Mutations in a nanobody modeled against a rhodanese-like domain-containing protein

The nanobody covered a patch of helix, strand and loop on a rhodanese-like domain-containing protein from Bacillota, where aromatic and other nonpolar side chains lay beside charged ones. All structures were modeled, and every effect on binding should be read as a prediction rather than a measurement.

Target sequence: MKELETIAFREIEKYKNDRNCIIIDLRSGEQFREGHVDGAWNIPYEYLEEARSMLPRQKLLLLYCERGGTAMLAGKELMEKGYRVKAAVGGFEH

Starting nanobody sequence: QVQLVESGGGLVQAEGSLRLSCLVSGDTSLVFLMGWYRQAPGKQREFVARINIFDITDYADSVRGRFTISKDNSKKTLYLQMGSLQPEDTAVYYCRLFSSRAYWGQGTQVTVSS

Co-folded model of the target and the binder:
Amino acid sequence: MKELETIAFREIEKYKNDRNCIIIDLRSGEQFREGHVDGAWNIPYEYLEEARSMLPRQKLLLLYCERGGTAMLAGKELMEKGYRVKAAVGGFEH
Amino acid sequence: QVQLVESGGGLVQAEGSLRLSCLVSGDTSLVFLMGWYRQAPGKQREFVARINIFDITDYADSVRGRFTISKDNSKKTLYLQMGSLQPEDTAVYYCRLFSSRAYWGQGTQVTVSS
């Protein structure tokens, strides 16, 4: 069984200009509007299953949330479906 | 907020075609996904087609090859071109838009007669 790769939350912004990466904020839209990582797409976790097949398979998906738990869960789900993913340890607002 | 208004439904004979439109108004700055769903009387609402901001599309197996989803960003309009319609395509068709939250339109009736 492959292990989900992780990334420290503070390192995610280094990827904001990487054309091979997509940063995904799994928090609510309200949280996103209050502040978010520059360049992130807001896909609240409750809609992730609906959006999953529409995510590009050739890019690295970098997931973050508020404290890291949801990102780990979402990352595991995406990895099991064959996506390239890293989940943030920590999150926006820790 | 976002509002969605569907149009283009109606009565059509089997093997016919219809084009549905969904006019989107309000703040669309965070839209990442749009789609069409349908619900026949007494059945659960089901996925039909979806399109993301990169124009990547996905279709339910029952409509693949017959239906085409597209969008026109300048007109803020989502389309569903429906061809080779069959009686089992009869349903209320709903536009759905995903941004910071999900929105539904009120629906447009499509009736396919044999």

Residues were numbered sequentially along each chain, without an antibody numbering scheme. At the start, binder L33, R50, N52, I56 and D58 surrounded target M54, while binder I53 and F54 rested on target W41. Target E50 had polar partners in binder Y37 and R50, and target Y47 met the binder's CDR3 loop. Each mutant was made from the best design so far, called the reference, and compared with it. All mutations were in the binder.

The triple mutant N52V, T57F and A102M was disfavored by the calculation. In CDR2, N52 had hydrogen-bonded to the backbone of target M54, which binder T57 only grazed. In CDR3, A102 had lain against target Y47 and bonded to it through the binder backbone. Valine cannot make asparagine's side-chain hydrogen bond, but the mutant could not be placed reliably and no one mutation could be blamed.

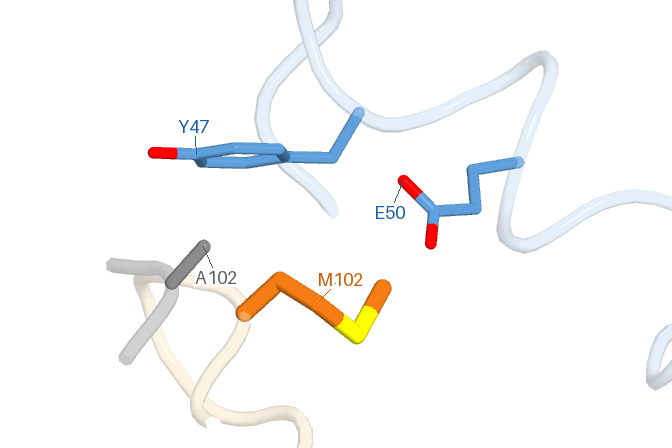
A102M is shown near target Y47 and E50, with the old side chain gray, the new one orange and target residues blue. Each close-up shows one of several predicted models, with close polar atoms joined by dashes; the description keeps to bonds found in a majority of the models.

V31I underperformed in silico. V31, in CDR1, had made no consistent contact with the target, and the mutant gave no dependable pose, so the contacts did not explain the cost of one extra methylene group.

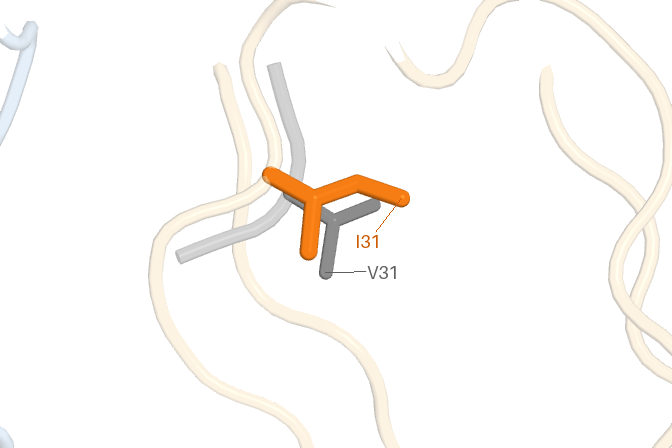
V31I is shown with no target residue near enough to draw.

Together, R50K and S100N left the prediction about unchanged and were not kept. In CDR2, K50 preserved arginine's hydrogen bond to the backbone of target E50 and its packing on target M54, but traded the salt bridge with E50 for a hydrogen bond to target S53. In CDR3, N100 stayed against target G29 without serine's bond to target R33. New contacts, including binder F54 on target I22, may have offset the losses.

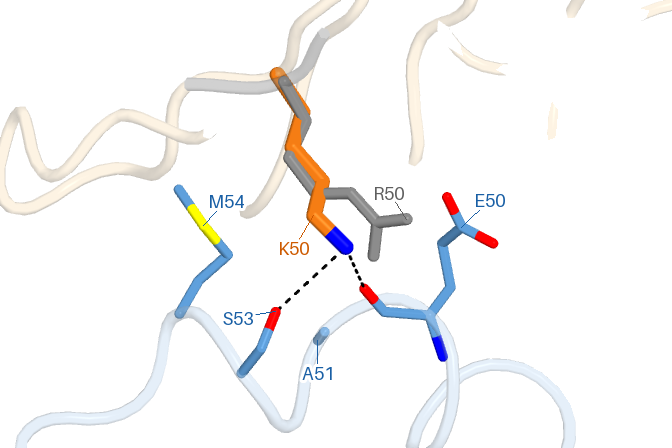
R50K is shown with target E50, A51, S53 and M54.

N52L made the nanobody less likely to bind, by the model. Leucine is close to asparagine in size but lacks the amide that had bonded to the backbone of target M54. That missing bond was a plausible cause, although the mutant's placement was too uncertain to confirm it.

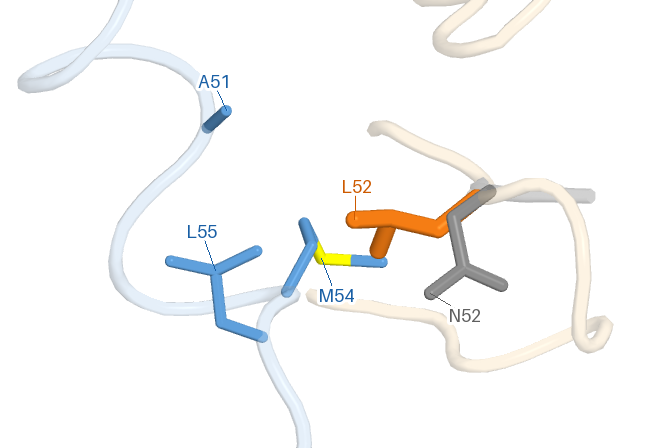
N52L is overlaid on the earlier design's pose, beside target A51, M54 and L55.

The calculation disfavored the CDR3 pair S100Q and R101V. Binder S100 had touched target G29 and hydrogen-bonded to target R33, while binder R101 only brushed target Y47. Glutamine may have been too long for serine's place, but no reliable pose emerged and the two effects could not be separated.

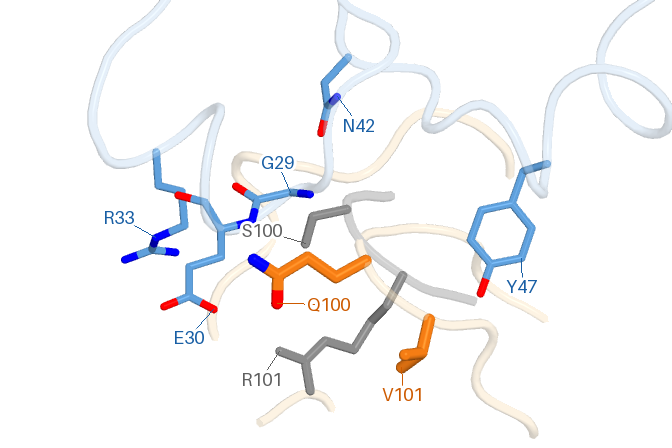
S100Q and R101V are shown with target G29, E30, R33, N42 and Y47.

R50P performed about as well as the reference in silico and was not adopted. Arginine's contacts with target E50 and M54 disappeared, and the proline lay against target W41 in a different binding pose. The tie therefore said little about whether proline suited the original arrangement.

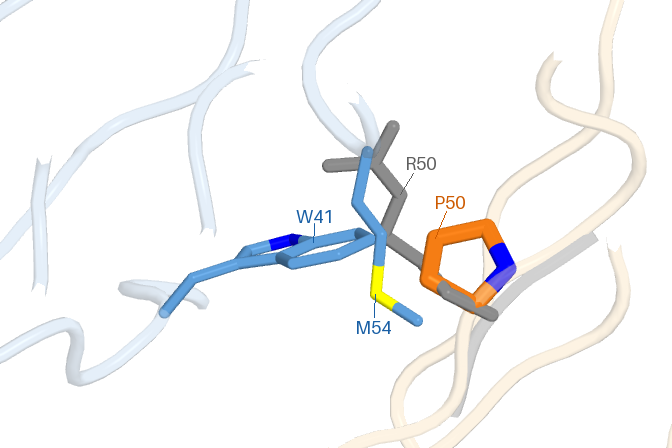
R50P is shown with target W41 and M54, with the old binder overlaid on the new pose.

I56D was neither favored nor disfavored, and the starting design remained the reference. Isoleucine at this CDR2 position had packed against target M54, which aspartate scarcely reached. Binder L33 lost its packing on target E50 and binder R50 its salt bridge, while binder F54 gained target P56. Nonpolar packing from binder position 56 appeared dispensable.

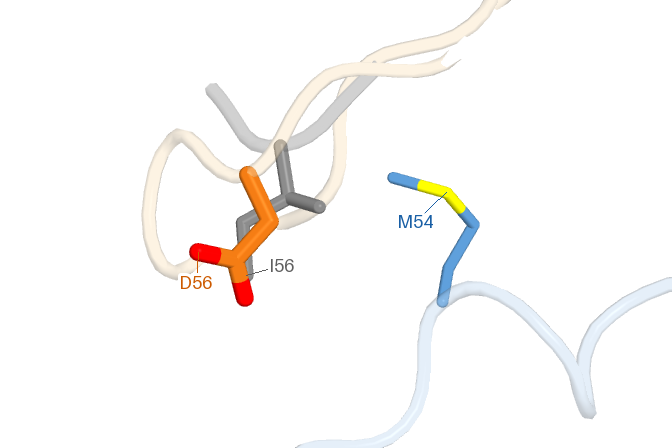
I56D is shown beside target M54.

The mutant carrying L30N, L33I and R101G outperformed the starting design in silico and became the reference. In CDR1, L30 had rested on target F32 and R33, whereas N30 lay on target F32 and W41 and hydrogen-bonded to the backbone of target A40. Binder I33 kept leucine's contacts with target A51 and M54, but not E50. Binder G101 made a backbone hydrogen bond to target Y47, which arginine had hardly touched. The two new bonds may have helped, though no mutation was tested alone.

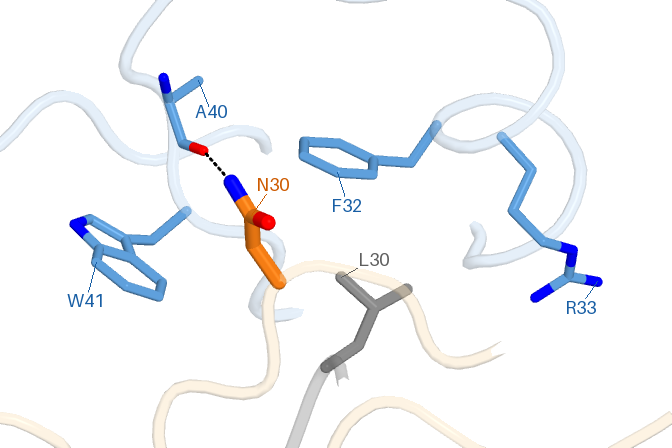
L30N is shown with target F32, R33, A40 and W41.

V31N with I56K was favored by the calculation, and both were carried forward. Binder I56 had by now only a glancing contact with target M54; lysine packed against that residue and hydrogen-bonded to the backbone of target S53, as its long chain and terminal amine allow. Binder V31 had grazed target W41, while N31 found no steady partner.

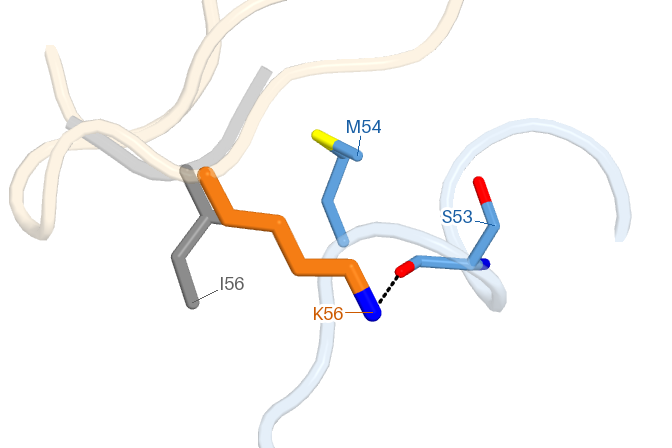
I56K is shown with target S53 and M54.

The reversion K56I made little difference to the prediction, so lysine stayed. Isoleucine lost the bond to target S53 and only skimmed target M54, while packing appeared elsewhere, including binder R50 on target E50. The tie suggested that the preceding gain owed more to V31N than to the lysine, for reasons the contacts at binder position 31 did not reveal.

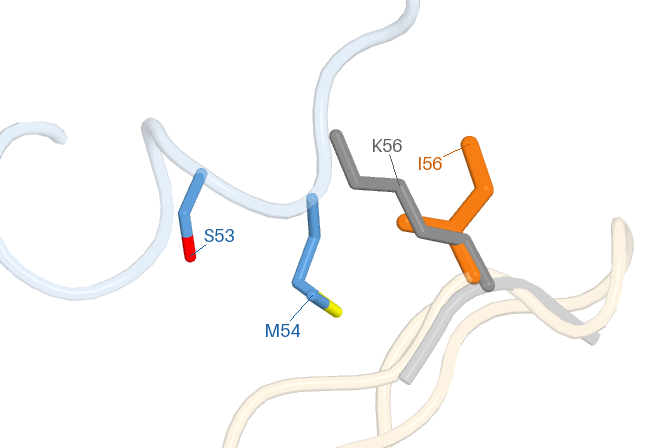
K56I is shown with target S53 and M54.

Combining F32N, N52G and S100G made binding far less likely, by the model. Binder F32, in CDR1, had packed on target W41, which asparagine barely reached, and binder G52 lost both the hydrogen bond and the close packing with target M54. Binder G100 kept a backbone bond to target N42 and added one to target G29. That addition seemed unable to compensate for removing an aromatic ring and an amide together.

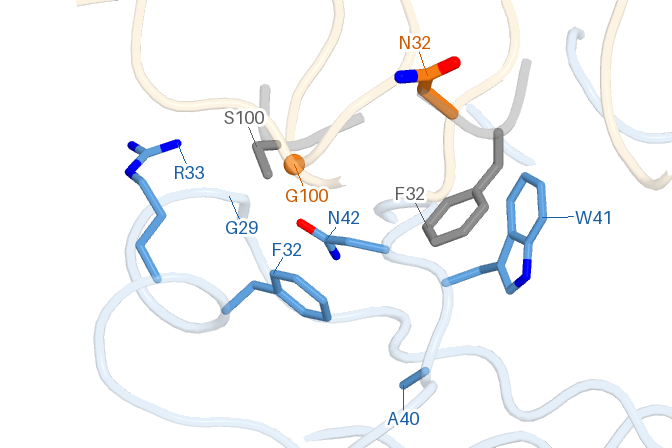
S100G and F32N are shown with target G29, F32, R33, A40, W41 and N42.

R96K with S99R, both in CDR3, was strongly disfavored by the calculation. Binder R96 had formed a salt bridge with target E50, and binder S99 had lightly touched target N42. The shorter lysine might have missed the glutamate, or the new arginine might have crowded the interface, but there was no trustworthy pose to distinguish these ideas.

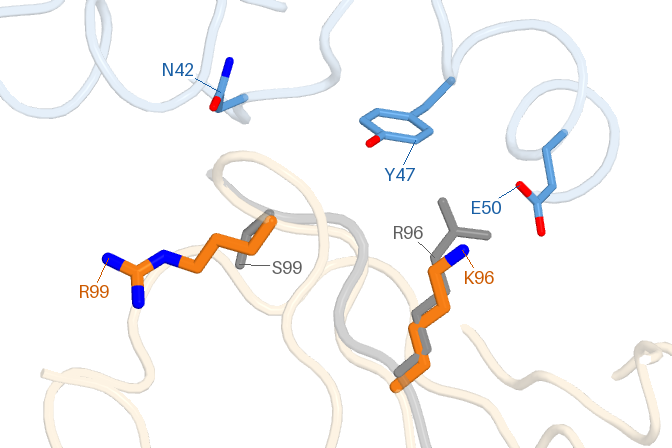
R96K and S99R are shown with target N42, Y47 and E50.

N30G outperformed the reference in silico and replaced it. Asparagine's packing on target F32 gave way to a hydrogen bond between the glycine backbone and that of target N42, in a strand. Binder F32 gained target I43 and L55, and binder I33 shifted from target W41 to A51, although binder F54 lost target W41 and binder Y103 its bond to target R33. Having no side chain probably let CDR1 approach the strand more closely.

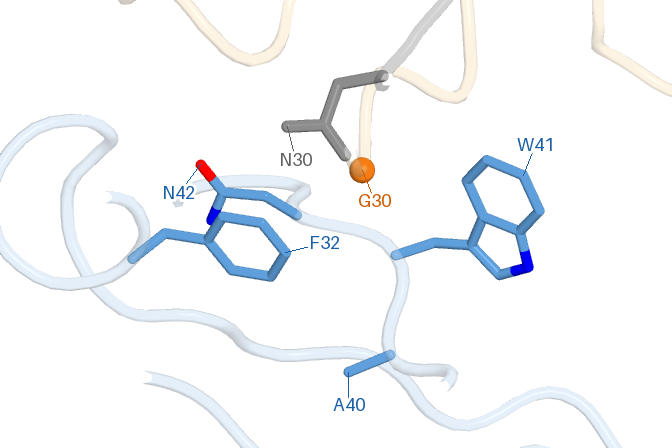
N30G is shown with target F32, A40, W41 and N42.

The pair I33Y and I51L underperformed by a wide margin in silico. Binder I33 had contacted both target A51 and M54, but tyrosine retained only A51. At binder position 51, in CDR2, both side chains merely brushed target M54. A poor fit of the large phenol ring was the more evident explanation, though an effect of leucine on the loop could not be excluded.

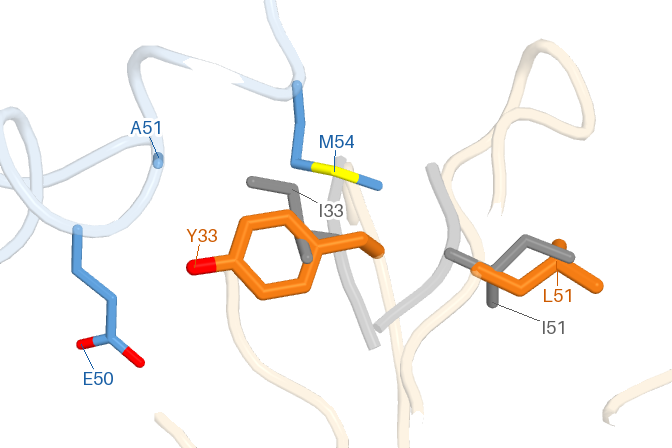
I33Y and I51L are shown with target E50, A51 and M54.

With D58K and G101V, the nanobody was much less likely to bind, by the model. Binder D58, in CDR2, had only marginal contact with target S53 and M54, as did binder G101 with target Y47, and the mutant could not be positioned with confidence. These slight contacts did not explain so large a loss; charge reversal and reduced loop flexibility were both possibilities.

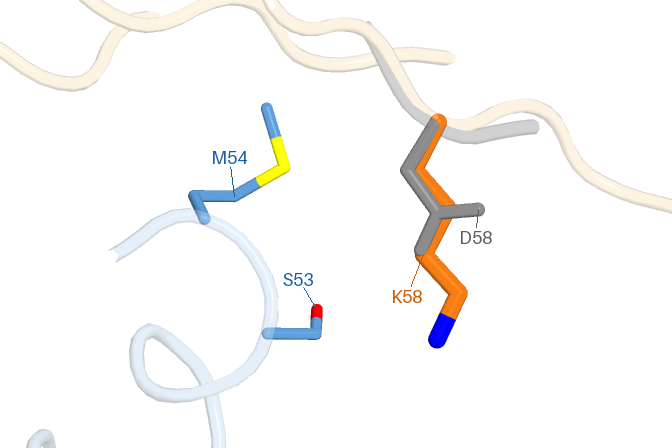
D58K is shown with target S53 and M54.

N52S was disfavored by the calculation. Serine still packed against target M54 but no longer bonded to its backbone, and no other contacts changed. Polarity alone thus seemed insufficient, and the bond probably required the reach and geometry of asparagine's amide.

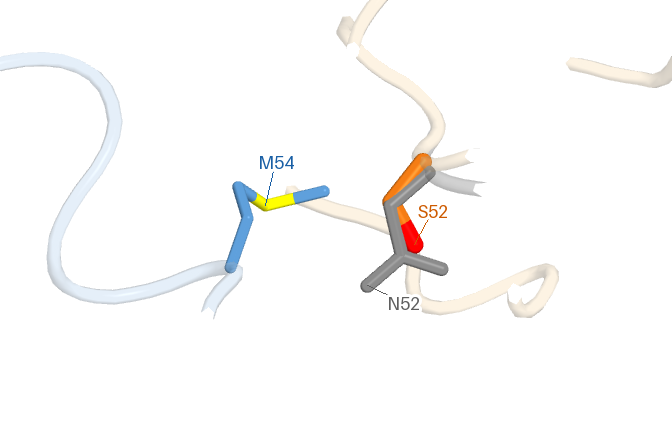
N52S is shown beside target M54.

The calculation favored F98I, which entered the reference. In CDR3, phenylalanine had lain against target Y47, E50 and A51, and isoleucine kept Y47 and E50. Since no contact was gained, the contacts did not account for the improvement, though a smaller nonpolar side chain may have fitted more easily against the helix.

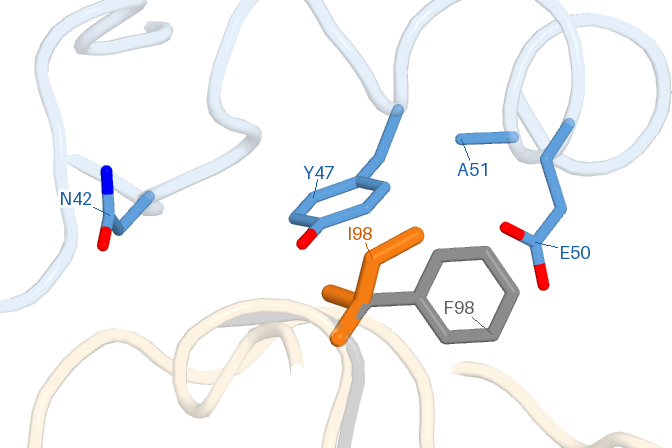
F98I is shown with target N42, Y47, E50 and A51.

The triple mutant G30L, I53L and K56I greatly underperformed in silico and yielded no reliable pose. Binder G30 had bonded to the backbone of target N42, binder I53 had rested on target W41, and binder K56 had engaged target S53 and M54. Because K56I alone had earlier been neutral, suspicion fell on the restored bulk at binder position 30 or the altered branching at binder position 53.

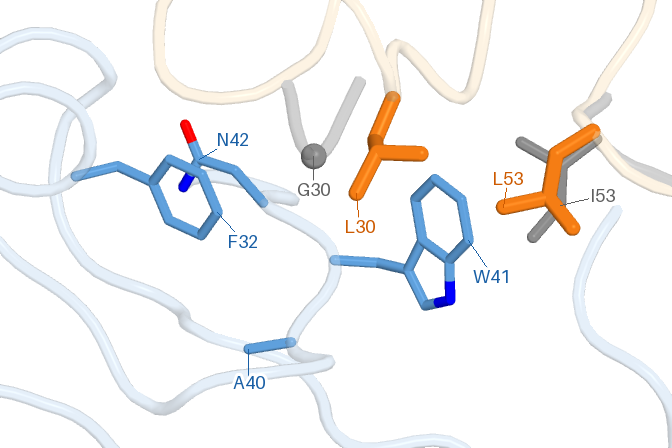
G30L and I53L are overlaid on the earlier design's pose, beside target F32, A40, W41 and N42.

The best design overall was the reference established by F98I, which differed from the start by L30G, V31N, L33I, I56K, F98I and R101G. By the model, it was far more likely to bind than the starting nanobody, and its interface was predicted with confidence.

Final nanobody sequence: QVQLVESGGGLVQAEGSLRLSCLVSGDTSGNFIMGWYRQAPGKQREFVARINIFDKTDYADSVRGRFTISKDNSKKTLYLQMGSLQPEDTAVYYCRLISSGAYWGQGTQVTVSS

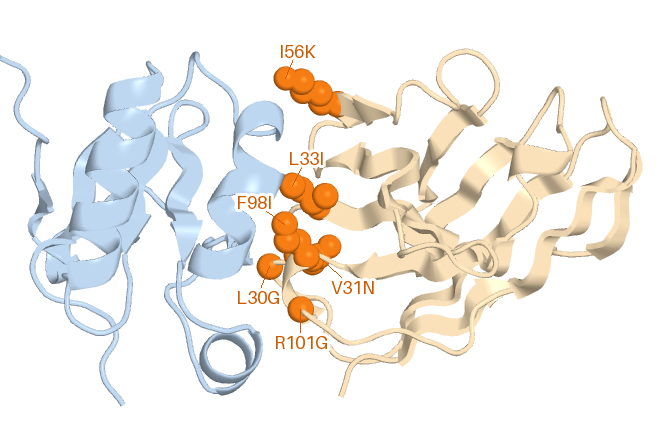
The whole final complex is shown with the target pale blue, the binder pale orange and side chains that differ from the start as orange spheres.

Taken together, the predictions favored a binder that covered the nonpolar surface around target W41 and M54 while hydrogen-bonding to the neighboring target backbone. Single mutations gave the clearest support for glycine at binder position 30, against the backbone of target N42; asparagine at binder position 52, reaching the backbone of target M54; and isoleucine over phenylalanine at binder position 98, beside target Y47 and E50. Asparagine at binder position 31 had indirect support, while glycine at 101 was changed only alongside other mutations.

Contacts and combined mutants suggested, less firmly, keeping an aromatic ring at binder position 32 against target W41, I43, M54 and L55, branched aliphatic side chains at binder positions 33 and 53, and arginine at binder position 96 opposite target E50. Binder Y37 and F54 also lay in the interface but were never varied, whereas binder positions 50 and 56 tolerated change, with a different pose in the case of R50P. The predictions argued against replacing binder N52 or placing isoleucine at binder position 31 and, more tentatively, against enlarging the final side chains at binder positions 30, 33, 99 and 101.